The site on this Cupriavidus transcriptional regulator poses a mixed chemical problem: its helices present leucine and phenylalanine side chains close to threonines, exposed backbone and charges of both signs. A nanobody (VHH) has to cover the hydrophobic surface without leaving the neighbouring polar groups short of partners. All structures and outcomes here reflect how a predictive model sees the interface, and none comes from an experiment.

Target sequence: MKLAEYLESTKTSQAAFAKGLGVSQGLVYQWIAGKRPVSAEQCPLIERLTDGAVTCEELNDKVDWAFVRGSGDRAAV

Starting nanobody: QVQLVESGGGLVQAGGSLKVSCAASGRDEHLFVMAWFRQAPGKEREFVSGISVNGRAHYADSVKGRFTISRDNTKNTVSLQMDSLKPEDTAVYYCAASDRFILGGYRARNFAYWGQGTQVTVSS

Computed backbone of the complex, before any changes:
Amino acid sequence: MKLAEYLESTKTSQAAFAKGLGVSQGLVYQWIAGKRPVSAEQCPLIERLTDGAVTCEELNDKVDWAFVRGSGDRAAV
Amino acid sequence: QVQLVESGGGLVQAGGSLKVSCAASGRDEHLFVMAWFRQAPGKEREFVSGISVNGRAHYADSVKGRFTISRDNTKNTVSLQMDSLKPEDTAVYYCAASDRFILGGYRARNFAYWGQGTQVTVSS
Repeated sequence: MKLAEYLESTKTSQAAFAKGLGVSQGLVYQWIAGKRPVSAEQCPLIERLTDGAVTCEELNDKVDWAFVRGSGDRAAV
Repeated sequence: QVQLVESGGGLVQAGGSLKVSCAASGRDEHLFVMAWFRQAPGKEREFVSGISVNGRAHYADSVKGRFTISRDNTKNTVSLQMDSLKPEDTAVYYCAASDRFILGGYRARNFAYWGQGTQVTVSS
């Protein structure tokens, strides 16, 4: 689901989400407003911390996540 | 600030069932994780079960299949249904909560809020 939908479904304010991650509320606002993509480093963290509810693809459309996810499969061979 | 109050502890025979509950008050804080820890006399406090705000549950291996954690976000309550109880489950059970996301497992140091505990005693 999108980050805004996750916040609504969990009754989480932008301020509470920022506190939970240890980032500024202004940064969370910029993410929700579409003014800034979530950094490539933070996307996997948010996906993991939301238990997969919010995916990297939903947080950032500038990264080739299909390729990134495929490197784990190659490592397992 | 958040205050946690446990209830539902008591004495039960081995093989029996018991449900403990925890109510959180002080609605200024969003609780991303609520959990149960337990401490037997002379032992360190150990993780029992935890549940995230989106309902994902985690269990210590020693209680998997016997204990079920549940959470009501509208009432800010967490419950632990304990079935097939053993004398080894005898402990003080503590409710814990975090207003932060938790990485790397559910360790006591990751929780900012604690209840005073409720005694669970399982007789043989």

Residues are numbered sequentially along each chain, without an antibody numbering scheme. Every change is in the binder, and each candidate is built on the running best and compared with it.

The first candidate combines H30K in CDR1 with N54H in CDR2. H30 hydrogen-bonds to target T12 and touches A16, while N54 bonds to the backbone of target T50. The candidate ranks higher and becomes the running best. K30 keeps the T12 bond and reaches the backbone of T10, and H54 bonds to target Y6 while resting against T50 and D51. Longer reach may help at either position, although binder V53, R56 and R100 each lose a contact.

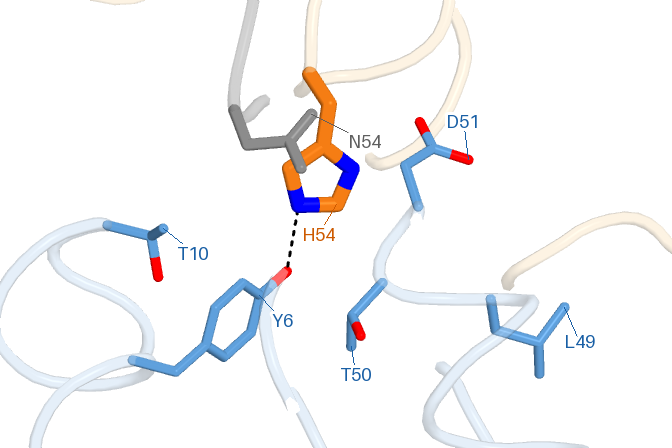
N54H near target Y6, T50 and D51, with the old side chain gray, the new one orange and target residues blue. Here and below, any dashes link polar atoms that lie close in one sampled model; the text counts only contacts that most of the models share.

Next come V53L in CDR2 and L103N in CDR3. V53 grazes target Y6, and L103 lies against target L45 and L49. The ranking is about the same, so neither change is kept. L53 reaches T10, and N103 trades L49 for a hydrogen bond to target R48, while binder K30 loses its T12 bond. Gains and losses may cancel.

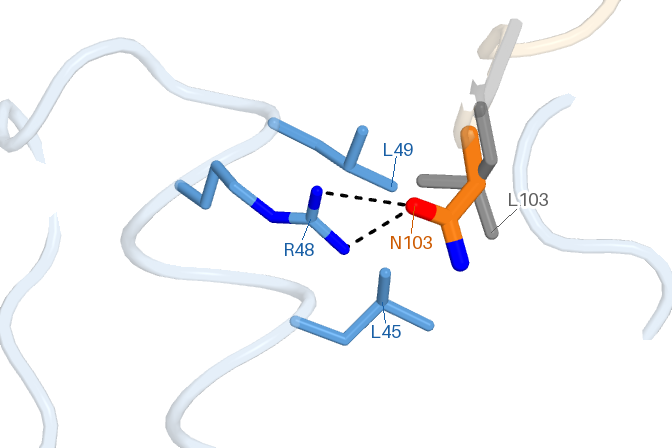
L103N beside target L45, R48 and L49.

R56Y and F101Y introduce tyrosines into CDR2 and CDR3. R56 forms a salt bridge with target D51, and F101 sits among target F17, G20, L21 and L49, with a backbone hydrogen bond to G20. Predicted binding is far worse, and the pair is dropped. The model cannot place this binder reliably. Removing the charge pair or pushing a hydroxyl into a hydrophobic patch could each be responsible.

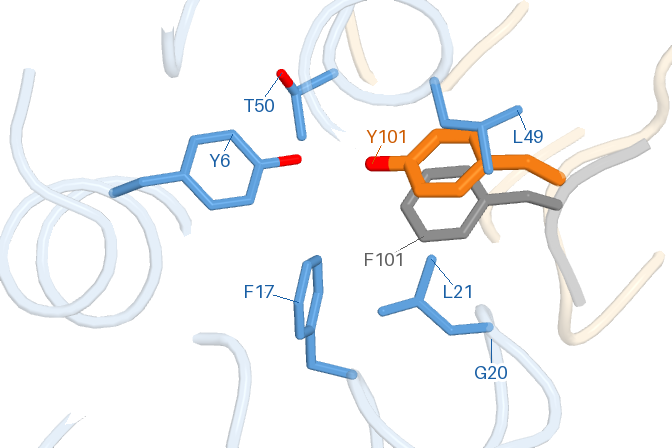
F101Y laid onto the earlier design's pose, among target F17, G20, L21 and L49.

Another candidate joins V53L and H54Q with A108E in CDR3. V53 only brushes target Y6, H54 bonds to Y6 and touches T50 and D51, and A108 has no lasting target contact. This combination ranks higher, and all three changes go forward. L53 meets T10, Q54 preserves the histidine's contacts, and E108 stays off the target. Binder K30 swaps its T12 bond for one to the K11 backbone, and R56 settles against D51. A closer CDR2 fit is plausible, but no single change can be credited.

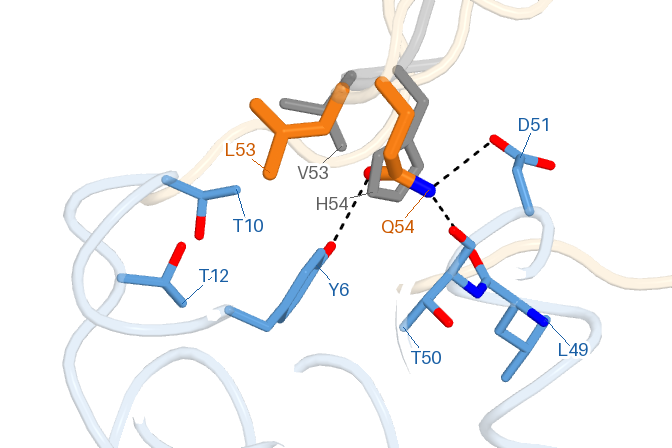
H54Q and V53L near target Y6, T10, T50 and D51.

R100K and G104P both alter CDR3, where R100 lightly touches target K19, G20 and G22 and G104 makes no steady contact. The candidate ranks far lower and is discarded. Its placement on the target is uncertain. Lysine retains the charge but lacks arginine's broad hydrogen-bonding group, and proline restricts the backbone, so either might disturb the loop around F101.

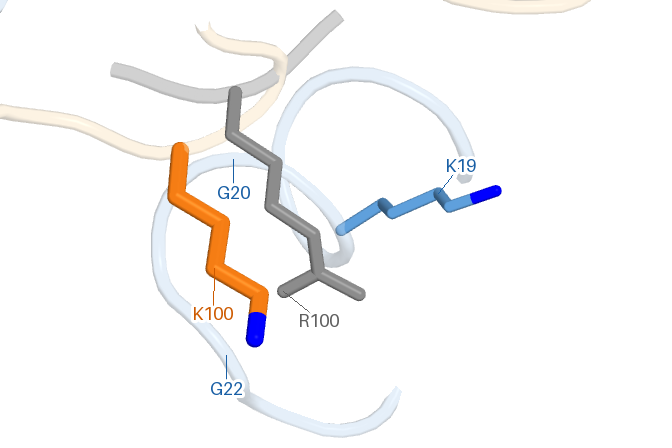
R100K near target K19, G20 and G22.

G104Q alone replaces the same non-contacting glycine. The ranking is essentially unchanged, and the running best stands. Q104 also finds no target partner. The position apparently does not require glycine, though that does not establish that it can accept proline.

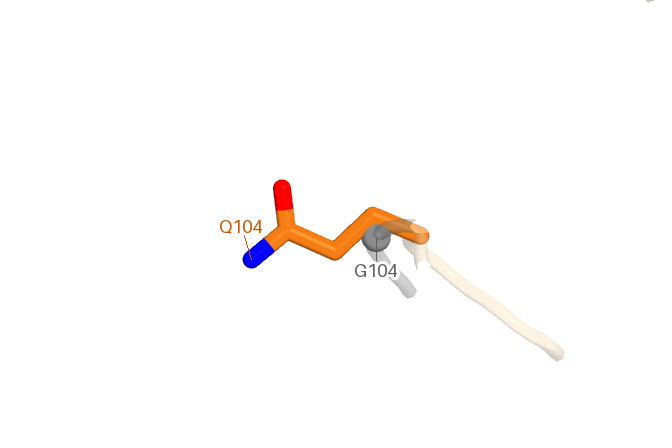
G104Q, with no target residue close enough to be drawn.

G105P changes the neighbouring CDR3 glycine, which likewise has no regular contact with the target. The design is predicted to bind better, and P105 is retained. The proline makes no steady contact either, so contacts do not explain the gain. It may stiffen the loop in a shape that suits the site.

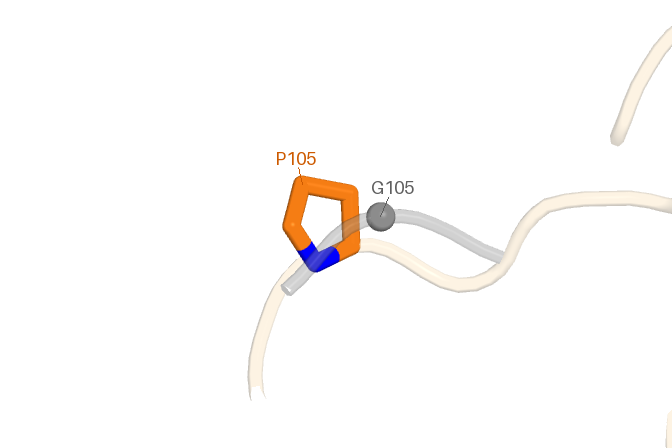
G105P, with no target residue near enough to appear.

E29D shortens the CDR1 side chain that forms a salt bridge with target K19. The result is level with the running best, and the change is not adopted. D29 makes the same bridge, suggesting that either acid can reach the flexible lysine.

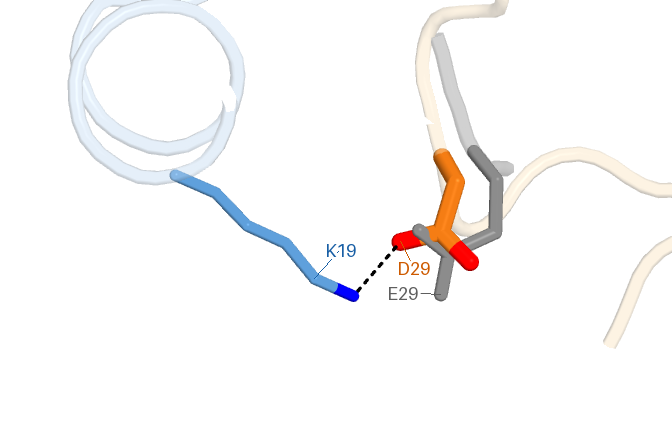
E29D beside target K19.

R56W and D99E alter the binder's salt-bridge partners for target D51 and K19, respectively. This pair ranks far lower and is set aside. No dependable binding arrangement emerges. Tryptophan cannot pair its charge with D51, being neutral, while the longer glutamate could misplace an acid in CDR3; their effects cannot be separated.

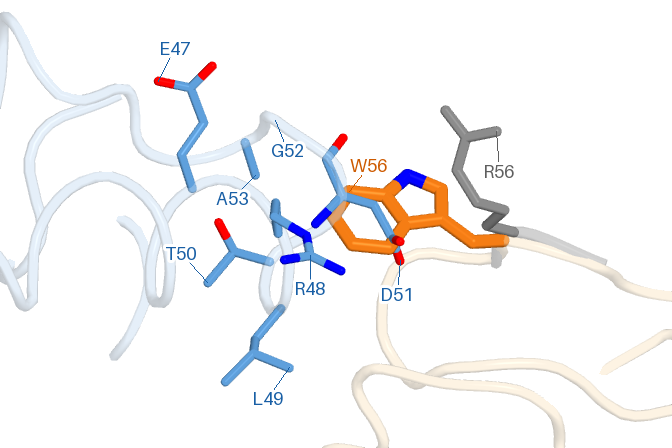
R56W laid onto the earlier design's pose, near target T50, D51 and A53.

K30T is tested with Q54H. K30 bonds to the backbone of target T10 and K11 and leans on T12, while Q54 bonds to Y6 and touches T50 and D51. The candidate is predicted to bind worse, so K30 and Q54 stay. T30 bonds to T12 but misses the backbone, whereas H54 keeps the glutamine's contacts and adds A53. The lost backbone bonds are a likely cost, although histidine may also contribute.

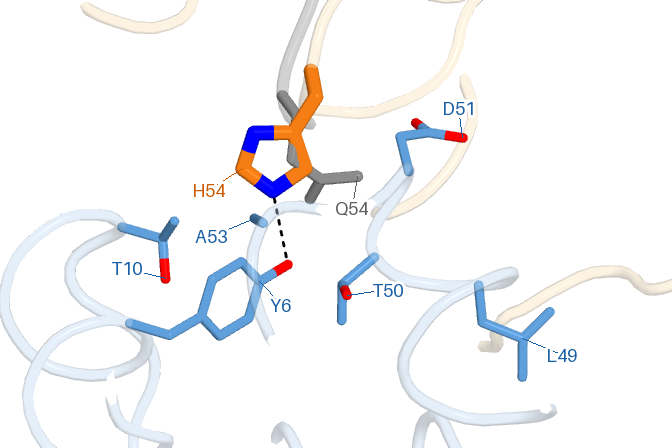
Q54H near target Y6, T50, D51 and A53.

R56Y returns alongside I102Y and L103V in CDR3. R56 pairs with target D51, I102 skims L49, and L103 now rests against R48 and L49. The ranking falls sharply, and none of these changes is kept. The predicted complex is too uncertain to assign contacts. Loss of R56 again accompanies a large drop, but reshaping the residues next to F101 could also account for it.

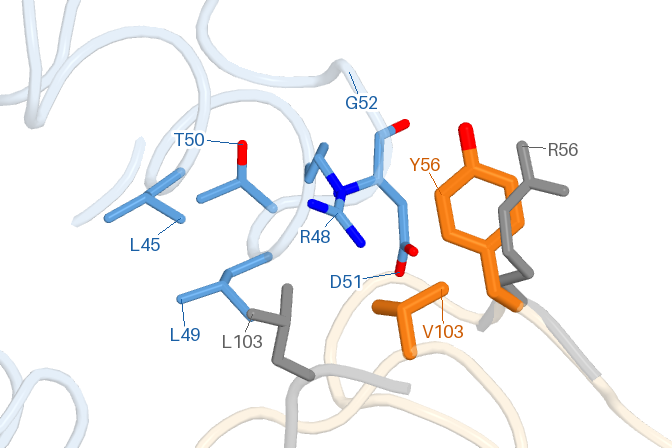
L103V and R56Y laid onto the earlier design's pose, near target L45, R48, L49 and D51.

K30F alone replaces the lysine that bonds to the backbone of target T10 and K11. It ranks far lower, and lysine remains. F30 lies against T12 and A16, but its ring cannot make those hydrogen bonds. Backbone carbonyls at the end of a helix are natural partners for a positive donor, and hydrophobic contact appears to be a poor substitute here.

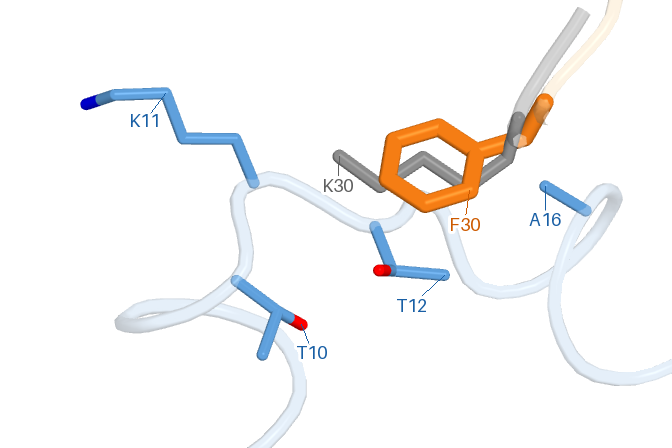
K30F near target T10, K11, T12 and A16.

S52A and L53V trim CDR2, where S52 hydrogen-bonds to target D51 and L53 touches T10. The model predicts much worse binding, and the running best is unchanged. A52 has no steady contact, while V53 still reaches T10. Binder Q54 loses its packing against Y6, and K30 gains contact with A16. The missing serine hydroxyl is the likelier cause, since valine served in earlier designs, but it is not tested alone.

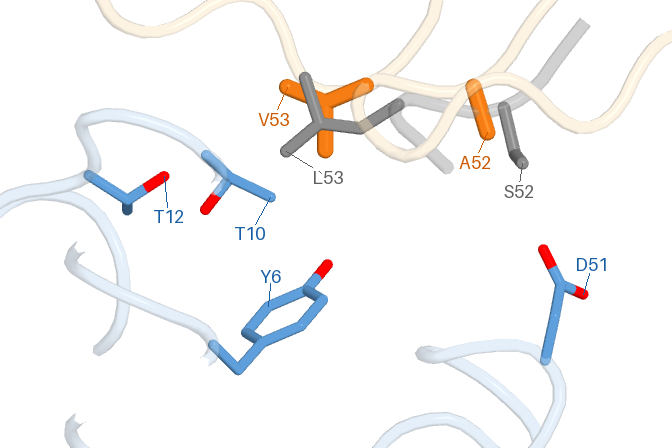
L53V and S52A near target Y6, T10 and D51.

E29D and L103N are now tried together. E29 pairs with target K19, and L103 lies against R48 and L49. The candidate ranks higher and takes over as the running best. D29 keeps the salt bridge, while N103 touches L45 and hydrogen-bonds to R48. An amide may suit this border between hydrophobic and charged surface. Both changes appeared in earlier candidates that ranked level, however, so the gain may depend on their combination or on the changes adopted since.

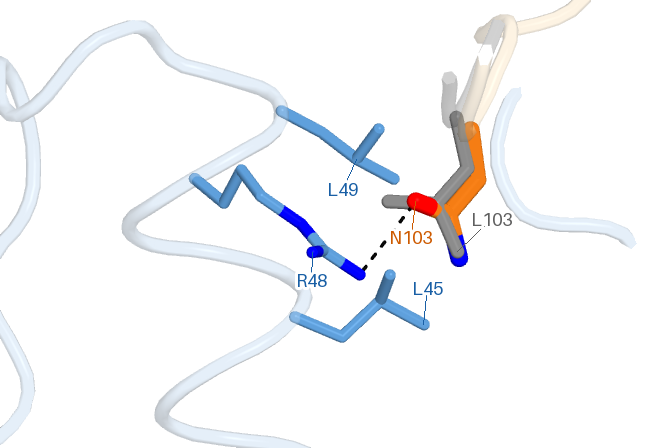
L103N near target L45, R48 and L49.

F32G in CDR1 is paired with Q54L. F32 covers target T12, A16 and G20, and Q54 hydrogen-bonds to Y6. The design ranks far lower and is not carried forward. The model finds no convincing way to dock it. Glycine removes a ring that fits over small target residues, and leucine removes a polar partner for Y6; either loss could matter.

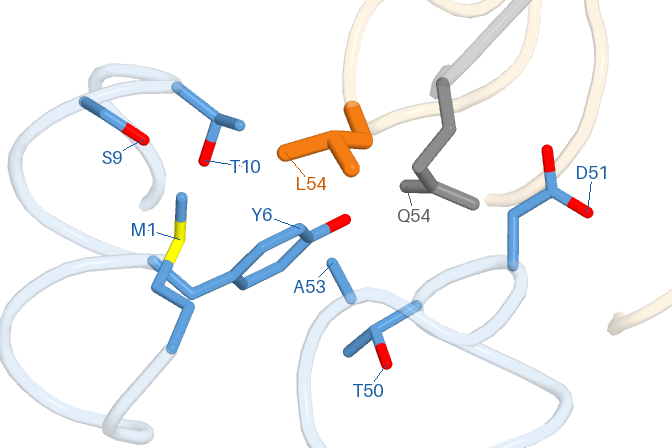
Q54L near target Y6, T10, T50 and D51.

R100H and F101S change adjacent CDR3 residues. R100 at this stage bonds to the backbone of target K19 and touches G20, while F101 fills the patch formed by F17, G20, L21 and L49. Predicted binding is much worse, so both original residues stay. The binder's position is poorly defined. Serine would leave the patch largely uncovered, and histidine may be too short to replace arginine.

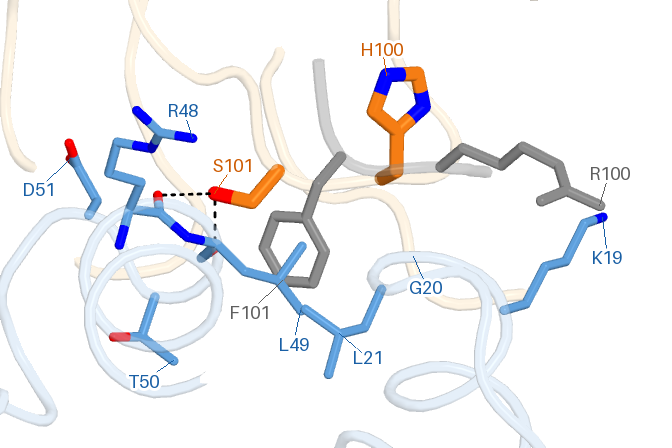
F101S and R100H near target K19, G20, L21 and L49.

R100H is also combined with N103W, replacing the residues that bond to the target's K19 backbone and R48. This candidate ranks far below the running best and is dropped. Again there is no trustworthy model of the complex. With F101 intact, the drop could reflect the lost arginine, crowding by tryptophan near L45 and R48, or both.

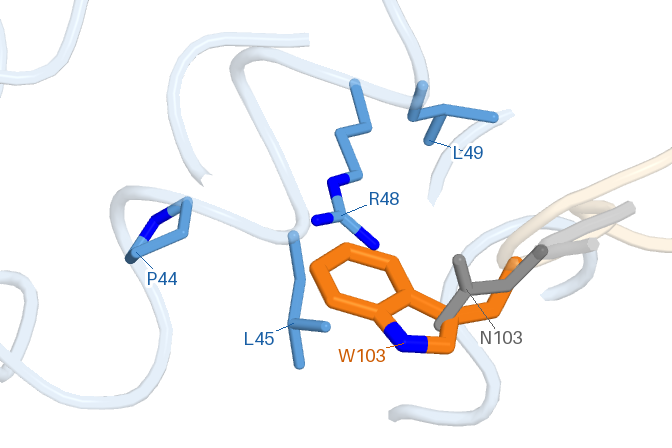
N103W near target P44, L45, R48 and L49.

K30E and F101Q replace the binder's donor to the target's T10 and K11 backbone and its ring against F17, L21 and L49. The ranking is far lower, and neither is adopted. Contacts cannot be read from the uncertain prediction. A carboxylate would be expected to repel backbone carbonyls, and a polar amide is a poor match for the hydrophobic patch.

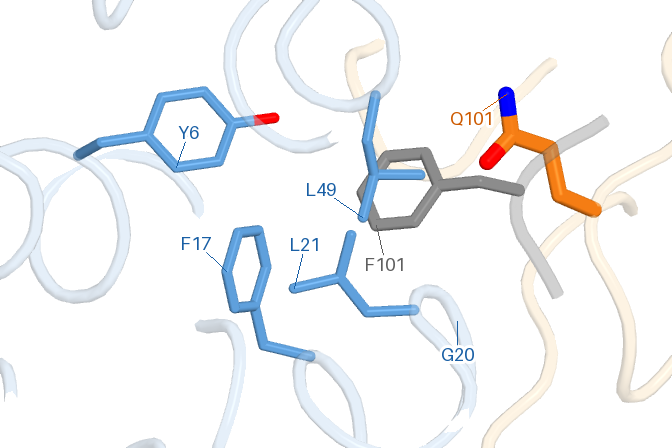
F101Q among target F17, G20, L21 and L49.

K30D and R100Q change the basic residues that bond to the target backbone at T10 and K11 and at K19, respectively. The pair is predicted to bind far worse, leaving the running best in place. The model settles on no reliable arrangement. Losing positive donors on both loops is a plausible cause, though the share of each is unknown.

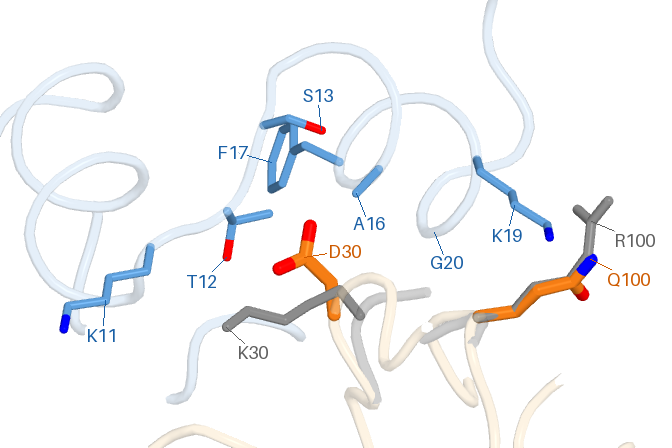
K30D and R100Q laid onto the earlier design's pose, near target K11, T12, K19 and G20.

The best design overall carries E29D, H30K, V53L, N54Q, L103N, G105P and A108E. It ranks far higher than the starting nanobody, and its interface is predicted with confidence.

Final nanobody: QVQLVESGGGLVQAGGSLKVSCAASGRDDKLFVMAWFRQAPGKEREFVSGISLQGRAHYADSVKGRFTISRDNTKNTVSLQMDSLKPEDTAVYYCAASDRFINGPYRERNFAYWGQGTQVTVSS

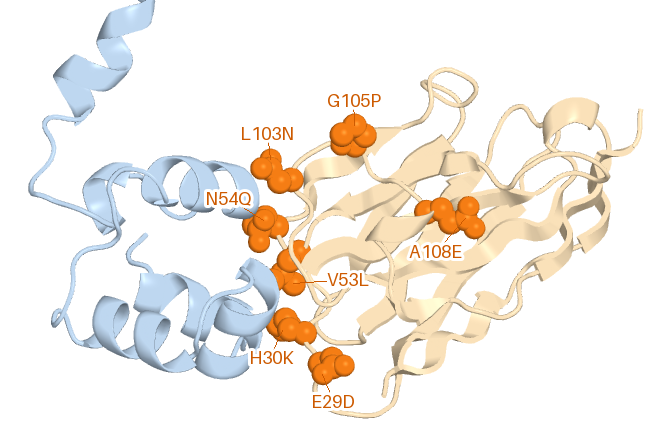
The whole final complex, with the target pale blue, the binder pale orange and side chains that differ from the start as orange spheres.

For this target, the predictions favor an aromatic centre surrounded by well-matched polar groups. Binder F101 covers target F17, G20, L21 and L49, and F32 covers T12, A16 and G20. Around them, the favored design places a long positive donor, K30, at the T10 and K11 backbone, and R100 at the K19 backbone. Acids at binder position 29 (either length) and D99 pair with the K19 side chain. In CDR2, S52 and R56 meet target D51, L53 touches T10, and the polar Q54 bonds to Y6. N103 offers an amide to target R48, and P105 is favored without any steady contact.

The predictions argue against phenylalanine at binder position 30, and less directly against acids there, smaller or more polar residues at 101, aromatics at 56, and the removal of F32, S52 or R100. Only the first of these rests on an isolated change, so the others mark features to preserve until they are tested separately.